Q: The target is mannose-6-phosphate isomerase from Phycisphaerae: MTIEPINLDEKLSQFDKTWTPHIIAQLNGQQVKLAKLEGELTWHDHANEDELFLVLTGRLRMQMQDESGTITEQLIEPGEIIVIPRGLQHNPIADPGTSVMLFEPEATKHTGEKMLERTVTDQQWI

The starting design is an 80-residue minibinder: HLSEAEREAERQRKRRKIREKLRNDLERYENWKAKEIEIARKAGASPEELKALEEELQRYYEEFKEQAEKVAERLLRRVQ

Predicted starting complex, target first:
Amino acid sequence: MTIEPINLDEKLSQFDKTWTPHIIAQLNGQQVKLAKLEGELTWHDHANEDELFLVLTGRLRMQMQDESGTITEQLIEPGEIIVIPRGLQHNPIADPGTSVMLFEPEATKHTGEKMLERTVTDQQWI
Amino acid sequence: HLSEAEREAERQRKRRKIREKLRNDLERYENWKAKEIEIARKAGASPEELKALEEELQRYYEEFKEQAEKVAERLLRRVQ
Repeated sequence: MTIEPINLDEKLSQFDKTWTPHIIAQLNGQQVKLAKLEGELTWHDHANEDELFLVLTGRLRMQMQDESGTITEQLIEPGEIIVIPRGLQHNPIADPGTSVMLFEPEATKHTGEKMLERTVTDQQWI
Repeated sequence: HLSEAEREAERQRKRRKIREKLRNDLERYENWKAKEIEIARKAGASPEELKALEEELQRYYEEFKEQAEKVAERLLRRVQ
């Protein structure tokens, strides 16, 4: 069995749809995903997982809101990461041509809920 | 099994697609810049604010162009 490197440029060339993570690798219960981002997504949080964003191209503006309602903003440029802790409200905004790598747990469940299982299986490996 | 002529044609098709995507991405970015400036103008941005926005967007465009050109170069080198 041969372990091969994964070329990110080639993987990114395989899709164009924005705001759609694609799985490229899995390790230690975590998934490595690629996504293309453009414009503003929406305010949201993730109750059960932290999320890592690594910016590969473009520019990501991450807006975050704490429990007091205070909003802060960070710019993440190529070669930089940001980790969004679970429960933190955030709103990503991206220039055209922005691509990121995501690192986050598999959306498998300890409870066996079918909606979570379908969400994981609906994301495409590439 | 592809012949050598068919393999070369496929390589040239891949190269054309890479170059076309680069051109399209740069055009889309330029169009986005123009839209951002117009949105700010319609929202009442002062001449000084518009100038600062134009300079900021031009810096980001130049950085994006450099990144996109390097990506295209790496992809072209990998065409088999």

Where do they meet?

A: Two binder helices lie against a target surface that includes helical Asp9 and Glu10 and loops bearing Glu38, Gly58, Arg59, Pro78, Asp95 and Pro96. All structures and binding outcomes here are computational estimates, not measurements.

Q: The first candidate changes the binder's Arg28 to Phe, Trp32 to Met, Gln67 to Tyr and Leu75 to Asn. On the target, Arg28 pairs with Glu38, Trp32 covers Asp95 and Pro96, Gln67 meets Gly58 and Pro78, and Leu75 rests against Asp9 and Glu10. Does binding improve?

A: No, predicted binding declines sharply. No reliable bound arrangement emerges, and no single mutation can be blamed.

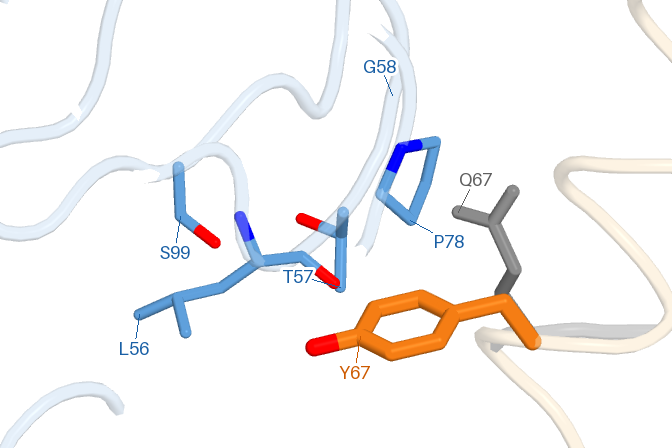
Gln67 to Tyr, overlaid on the starting pose near target Gly58 and Pro78, with the old side chain gray, the new orange and target residues blue. The close-ups each come from a single predicted structure, whose polar contacts are dashed; a bond that most other predictions lack is treated as absent in the text.

Q: Is Arg28 to Phe alone, replacing the partner of target Glu38, expected to enhance or reduce affinity?

A: It is expected to reduce it greatly, leaving the binder's placement uncertain. An uncharged ring cannot form the salt bridge, which probably explains the loss.

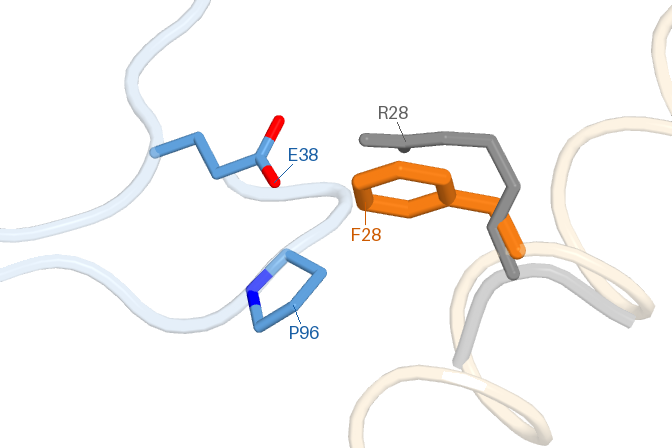
Arg28 to Phe beside target Glu38 and Pro96.

Q: Take Lys21 to Glu, Tyr29 to His, Arg74 to Leu and Arg78 to Tyr. Lys21 sits near the target's like-charged Lys36, Tyr29 hydrogen-bonds to its Asp95, and the arginines pair with its Asp9 and Glu10, respectively. What does this do to binding?

A: It severely impairs modelled binding, with no convincing complex. Any relief of repulsion at position 21 may be outweighed by removing the arginines' charges.

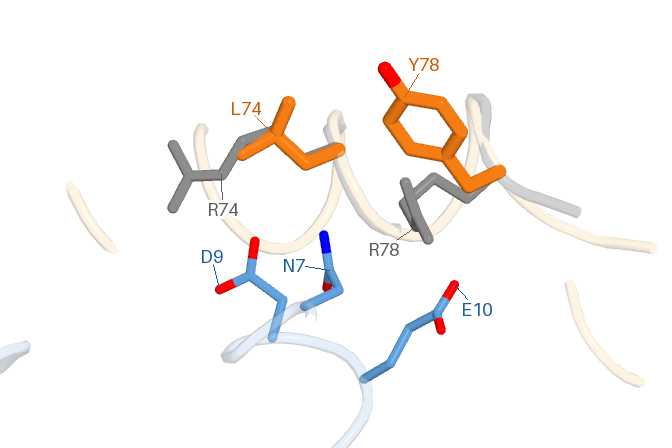
Arg78 to Tyr and Arg74 to Leu, overlaid on the starting pose near target Asn7, Asp9 and Glu10.

Q: Next come the binder's Glu10 to Leu, Arg28 to Lys, Tyr60 to His and Gln67 to Leu. Its Glu10 has no lasting contact, while the others engage target Glu38, Arg59 and the Gly58 backbone, respectively. How does this candidate bind?

A: Far more weakly than the starting design, by prediction. Its position is unresolved, so the cause is unclear.

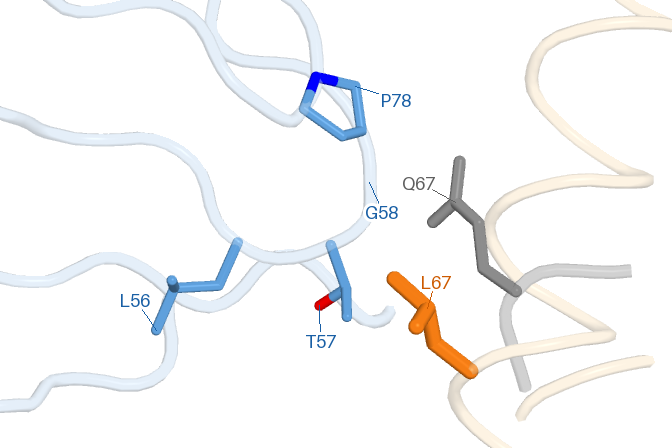
Gln67 to Leu near target Leu56, Thr57, Gly58 and Pro78.

Q: Is combining Tyr29 to Phe, Tyr60 to Ala, Gln67 to Tyr and Arg78 to Lys bad news? The originals make polar contacts with target Asp95, Arg59, Gly58 and Glu10, in that order.

A: Yes, very bad news for predicted binding, and no dependable pose remains. Both tyrosines lose their hydrogen-bonding hydroxyls, which may contribute.

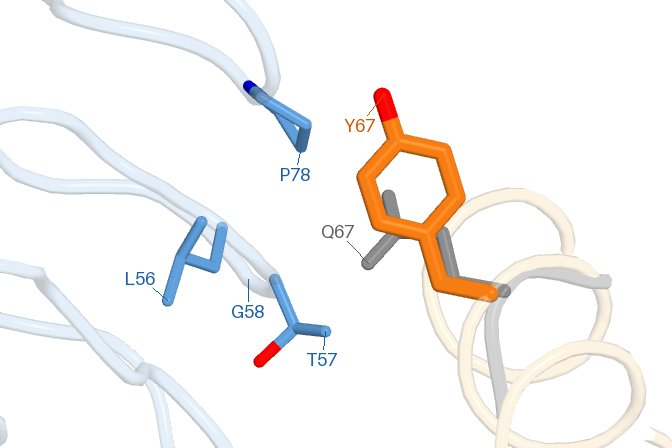
Gln67 to Tyr, overlaid on the starting pose beside target Gly58 and Pro78.

Q: Arg74 forms a salt bridge with target Asp9. Following Arg74 to Glu, how does the binder compare?

A: It is predicted to bind much worse and has no clear placement. Reversing the charge presumably turns attraction to that aspartate into repulsion.

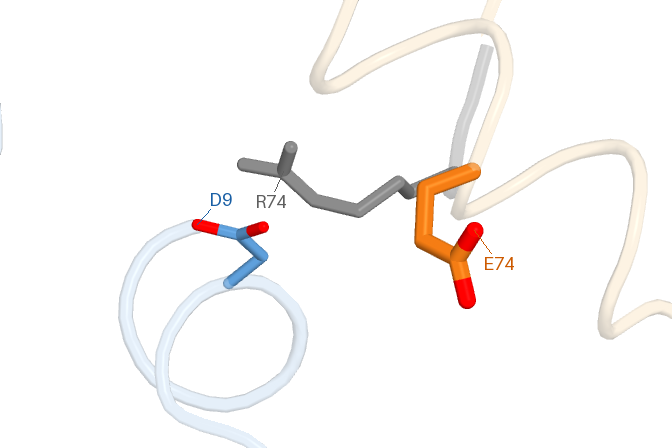
Arg74 to Glu beside target Asp9.

Q: Does Arg28 to Lys by itself, at the salt bridge with target Glu38, improve binding?

A: Yes, predicted binding improves, and this candidate becomes the current lead. Lys28 keeps the salt bridge, so the contacts do not explain the gain. The earlier combination containing it evidently owed its loss to the accompanying mutations.

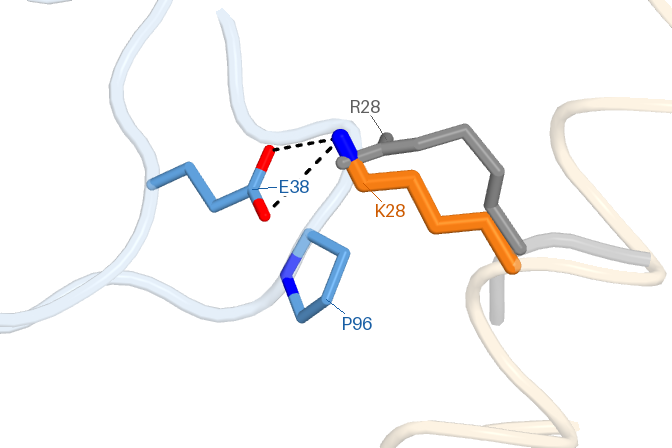
Arg28 to Lys beside target Glu38 and Pro96.

Q: With Lys28 in place, consider Lys21 to Pro, Trp32 to His, Phe64 to Tyr and Arg78 to Ile. The originals lie by target Lys36, Pro96, Gly97 and Glu10, respectively. Is this expected to enhance or reduce affinity?

A: A steep reduction is expected, without a trustworthy pose. Proline could disrupt the first helix and histidine offers less surface than tryptophan, but neither effect is isolated.

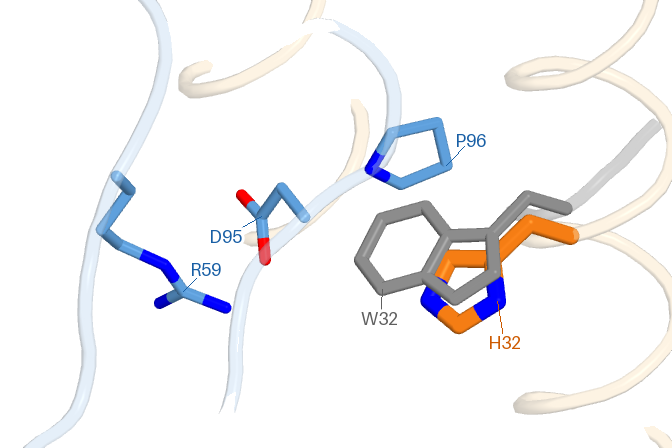
Trp32 to His, overlaid on the earlier pose near target Arg59, Asp95 and Pro96.

Q: What do Lys21 to Val, Glu56 to His, Phe64 to Tyr and Leu75 to Phe do together? Lys21 neighbors target Lys36, Glu56 grazes target Arg59, Phe64 lies against target Gly97, and Leu75 contacts target Asp9 and Glu10.

A: They badly impair computed binding, and the complex is poorly defined. Larger side chains at 64 and 75 might crowd the interface.

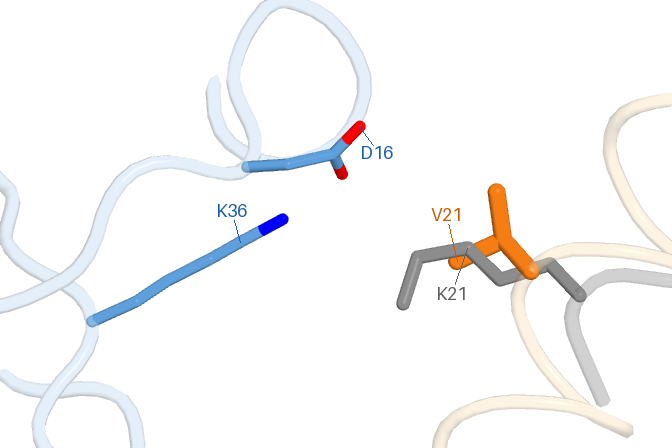
Lys21 to Val, overlaid on the earlier pose near target Asp16 and Lys36.

Q: Arg78 leans on target Asn7 and forms a salt bridge with target Glu10. How does the Arg78 to Asn candidate bind?

A: It is modelled as binding far more weakly than the current lead, with no settled position. Asparagine is short and neutral, so it probably lacks both the reach and the charge.

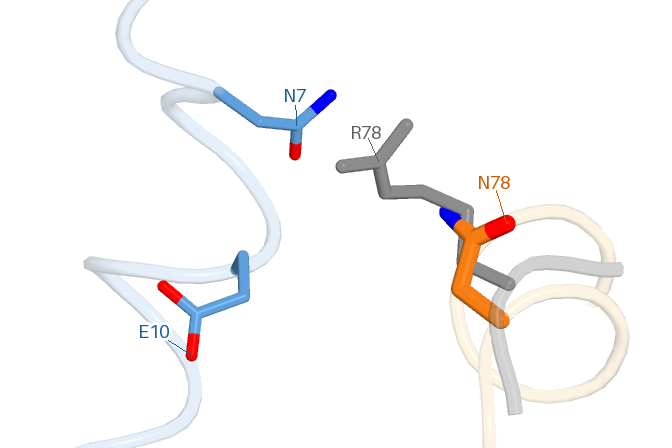
Arg78 to Asn beside target Asn7 and Glu10.

Q: Gln67 hydrogen-bonds to the target's Gly58 backbone. Is Gln67 to Asn bad news?

A: Yes, the predicted loss is large and the pose unreliable. The amide survives, but one methylene shorter it may no longer reach the backbone.

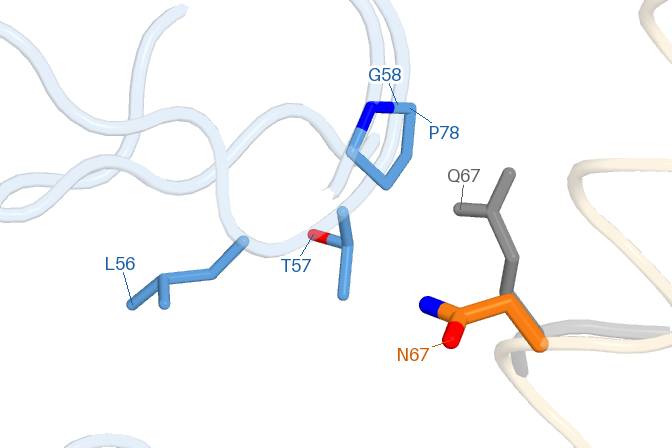
Gln67 to Asn near target Leu56, Thr57, Gly58 and Pro78.

Q: Val71 rests against target Asp9. Following Val71 to Ile, how does the binder compare?

A: Predicted binding is comparable, so the current lead keeps valine. Ile71 touches the same aspartate, suggesting that the extra carbon fits but adds little.

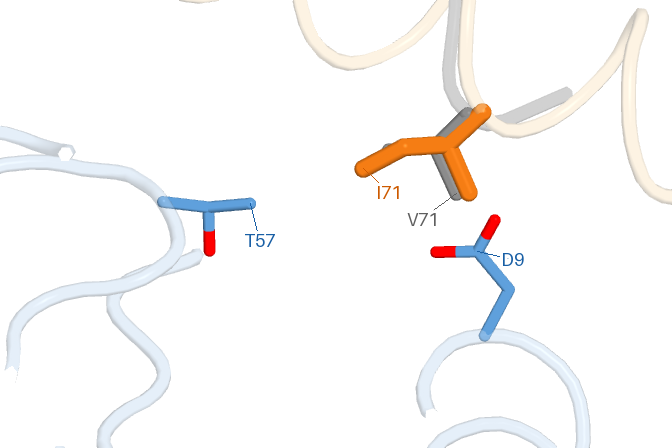
Val71 to Ile near target Asp9 and Thr57.

Q: Another candidate has Lys28 to Arg, Ala34 to Arg, Tyr60 to Arg and Gln67 to Tyr. Ala34 has no regular partner, and the others meet target Glu38, Arg59 and Gly58, respectively. Does binding improve?

A: No, computed binding falls drastically, with no credible arrangement. Arg60 could repel the target's Arg59, though the other mutations may matter too.

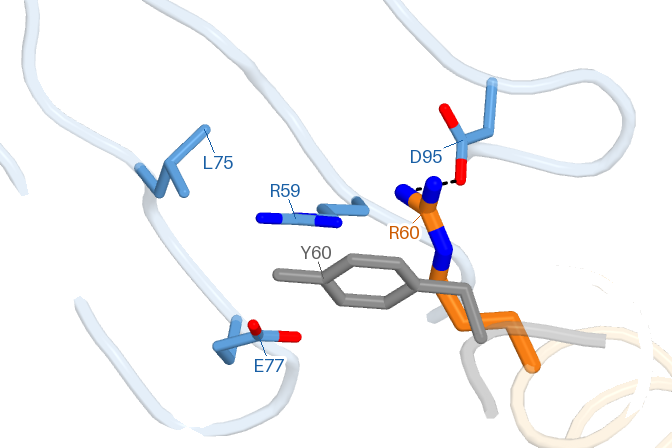
Tyr60 to Arg among target Arg59, Leu75, Glu77 and Asp95.

Q: Is Arg78 to Gln, at the contact with target Asn7 and Glu10, expected to enhance or reduce affinity?

A: It is expected to reduce it heavily, and the placement is again doubtful. Being longer than asparagine is not enough, which suggests that the positive charge matters.

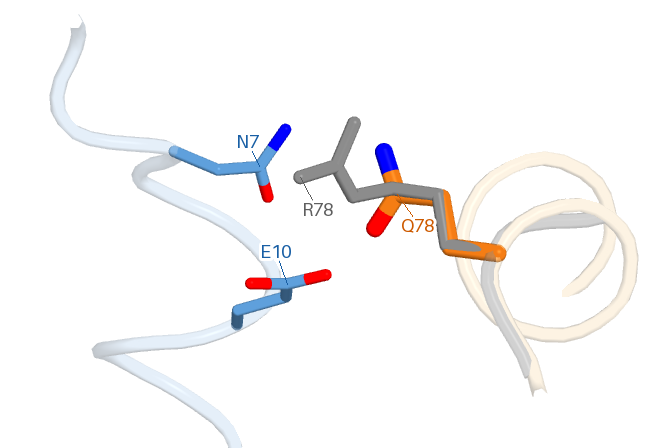
Arg78 to Gln, overlaid on the earlier pose beside target Asn7 and Glu10.

Q: What do Glu63 to Lys, Glu66 to Val, Ala68 to Gln and Val71 to Ile do to binding? Only Val71 has a consistent contact, with target Asp9.

A: They enhance predicted binding, and all are carried into the current lead. Lys63 forms a salt bridge with target Glu77, which the binder's Tyr60 now also touches and hydrogen-bonds to. Gln67 moves its hydrogen bond from the target's Gly58 backbone to that of Leu56. Val66 stays clear of the target, Gln68 brushes its Thr57, and Ile71 remains on its Asp9.

Engaging Glu77 is a plausible reason for the gain, but no mutation can take sole credit, and Ile71 alone makes no clear difference.

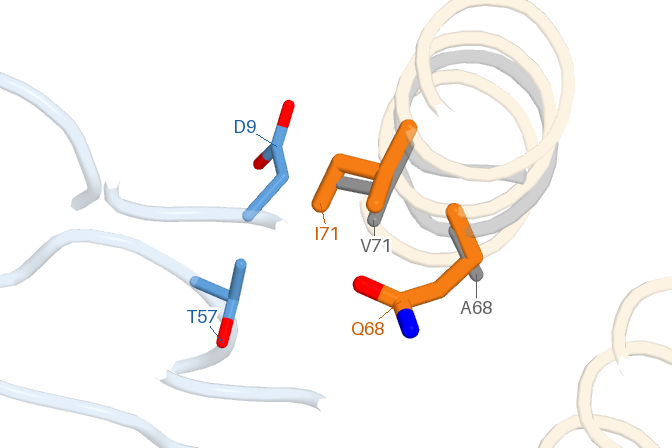
Val71 to Ile and Ala68 to Gln near target Asp9 and Thr57.

Q: In this lead, Glu56 forms a salt bridge with target Arg59, Leu57 skims that arginine, and Leu75 and Arg78 contact target Glu10. How does a candidate with Glu56 to Met, Leu57 to Phe, Leu75 to Met and Arg78 to Glu bind?

A: Far more weakly in the prediction, with no well-defined complex. Removing salt bridges and placing an acid by the target's Glu10 are both possible causes.

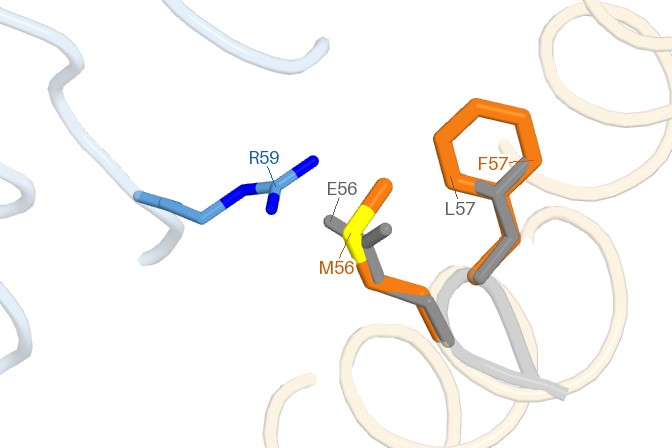
Glu56 to Met and Leu57 to Phe, overlaid on the earlier pose near target Arg59.

Q: Is Glu56 to Lys, replacing the acidic partner of target Arg59, bad news?

A: Yes, predicted binding is weaker. Lys56 finds no stable partner, and the binder's Tyr60 loses hold of target Glu77. Like charges facing each other may unsettle this part of the interface.

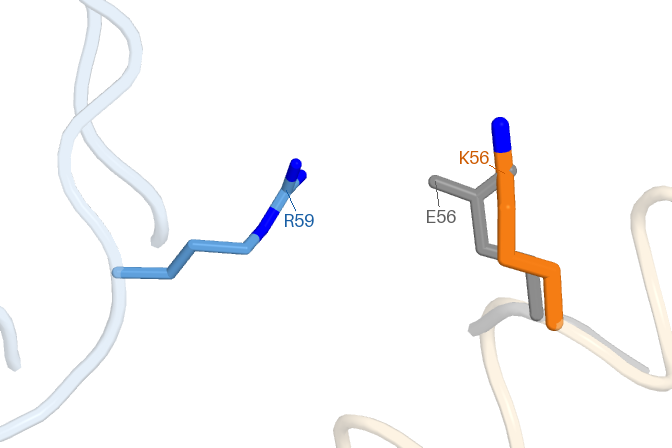
Glu56 to Lys beside target Arg59.

Q: Gln67 hydrogen-bonds to the target's Leu56 backbone and lies against its Thr57 and Pro78. Following Gln67 to Leu, how does the binder compare?

A: It is predicted to bind much worse. Leu67 still touches Thr57 and Pro78, and the binder's Phe64 gains contact with target Gly58, but the hydrogen bond is gone. Together with the asparagine result, this suggests the position needs both a polar tip and glutamine's reach.

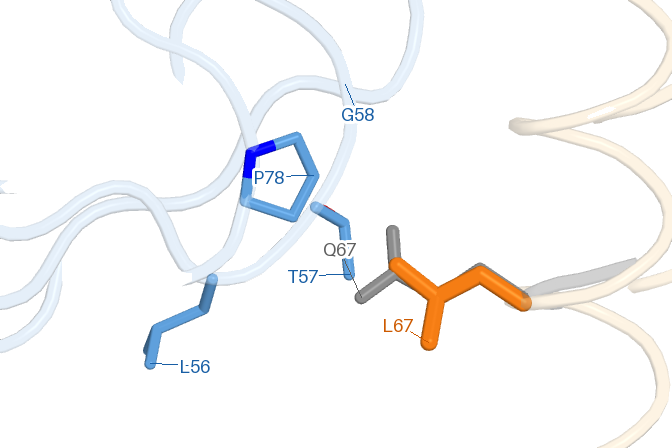
Gln67 to Leu near target Leu56, Thr57, Gly58 and Pro78.

Q: Which design is best overall?

A: The one carrying Arg28 to Lys, Glu63 to Lys, Glu66 to Val, Ala68 to Gln and Val71 to Ile. It is predicted to bind far better than the starting design, with a confidently modelled interface.

Its sequence is: HLSEAEREAERQRKRRKIREKLRNDLEKYENWKAKEIEIARKAGASPEELKALEEELQRYYEKFKVQQEKIAERLLRRVQ

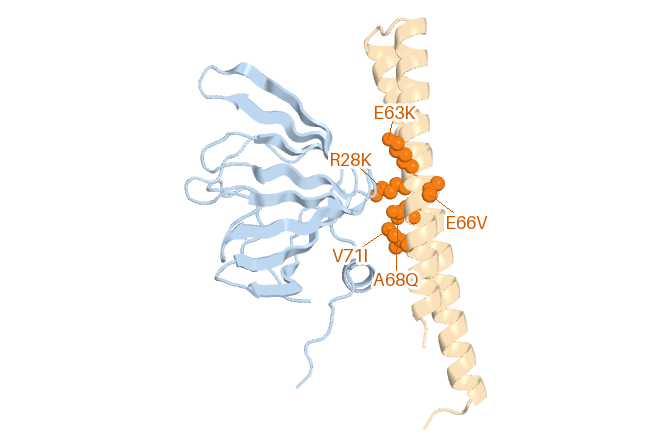
The final complex, with the target pale blue, the binder pale orange and side chains that differ from the start as orange spheres.

Q: What does this target want from a binder?

A: The predictions favor charges matched to the target's own: Lys28 for its Glu38, Arg74 for its Asp9, Arg78 for its Glu10, and Glu56 for its Arg59. They also favor Gln67 reaching the target's backbone. Lys63 and Tyr60 at target Glu77 look useful, on less direct evidence.

The binder's Tyr29, Trp32, Phe64 and Leu75 supply aromatic and hydrophobic packing, although none is tested alone. Position 71 accepts valine or isoleucine.

The predictions argue against neutral residues at binder positions 28 and 78, reversed charges at 56 and 74, and a shorter or nonpolar side chain at 67.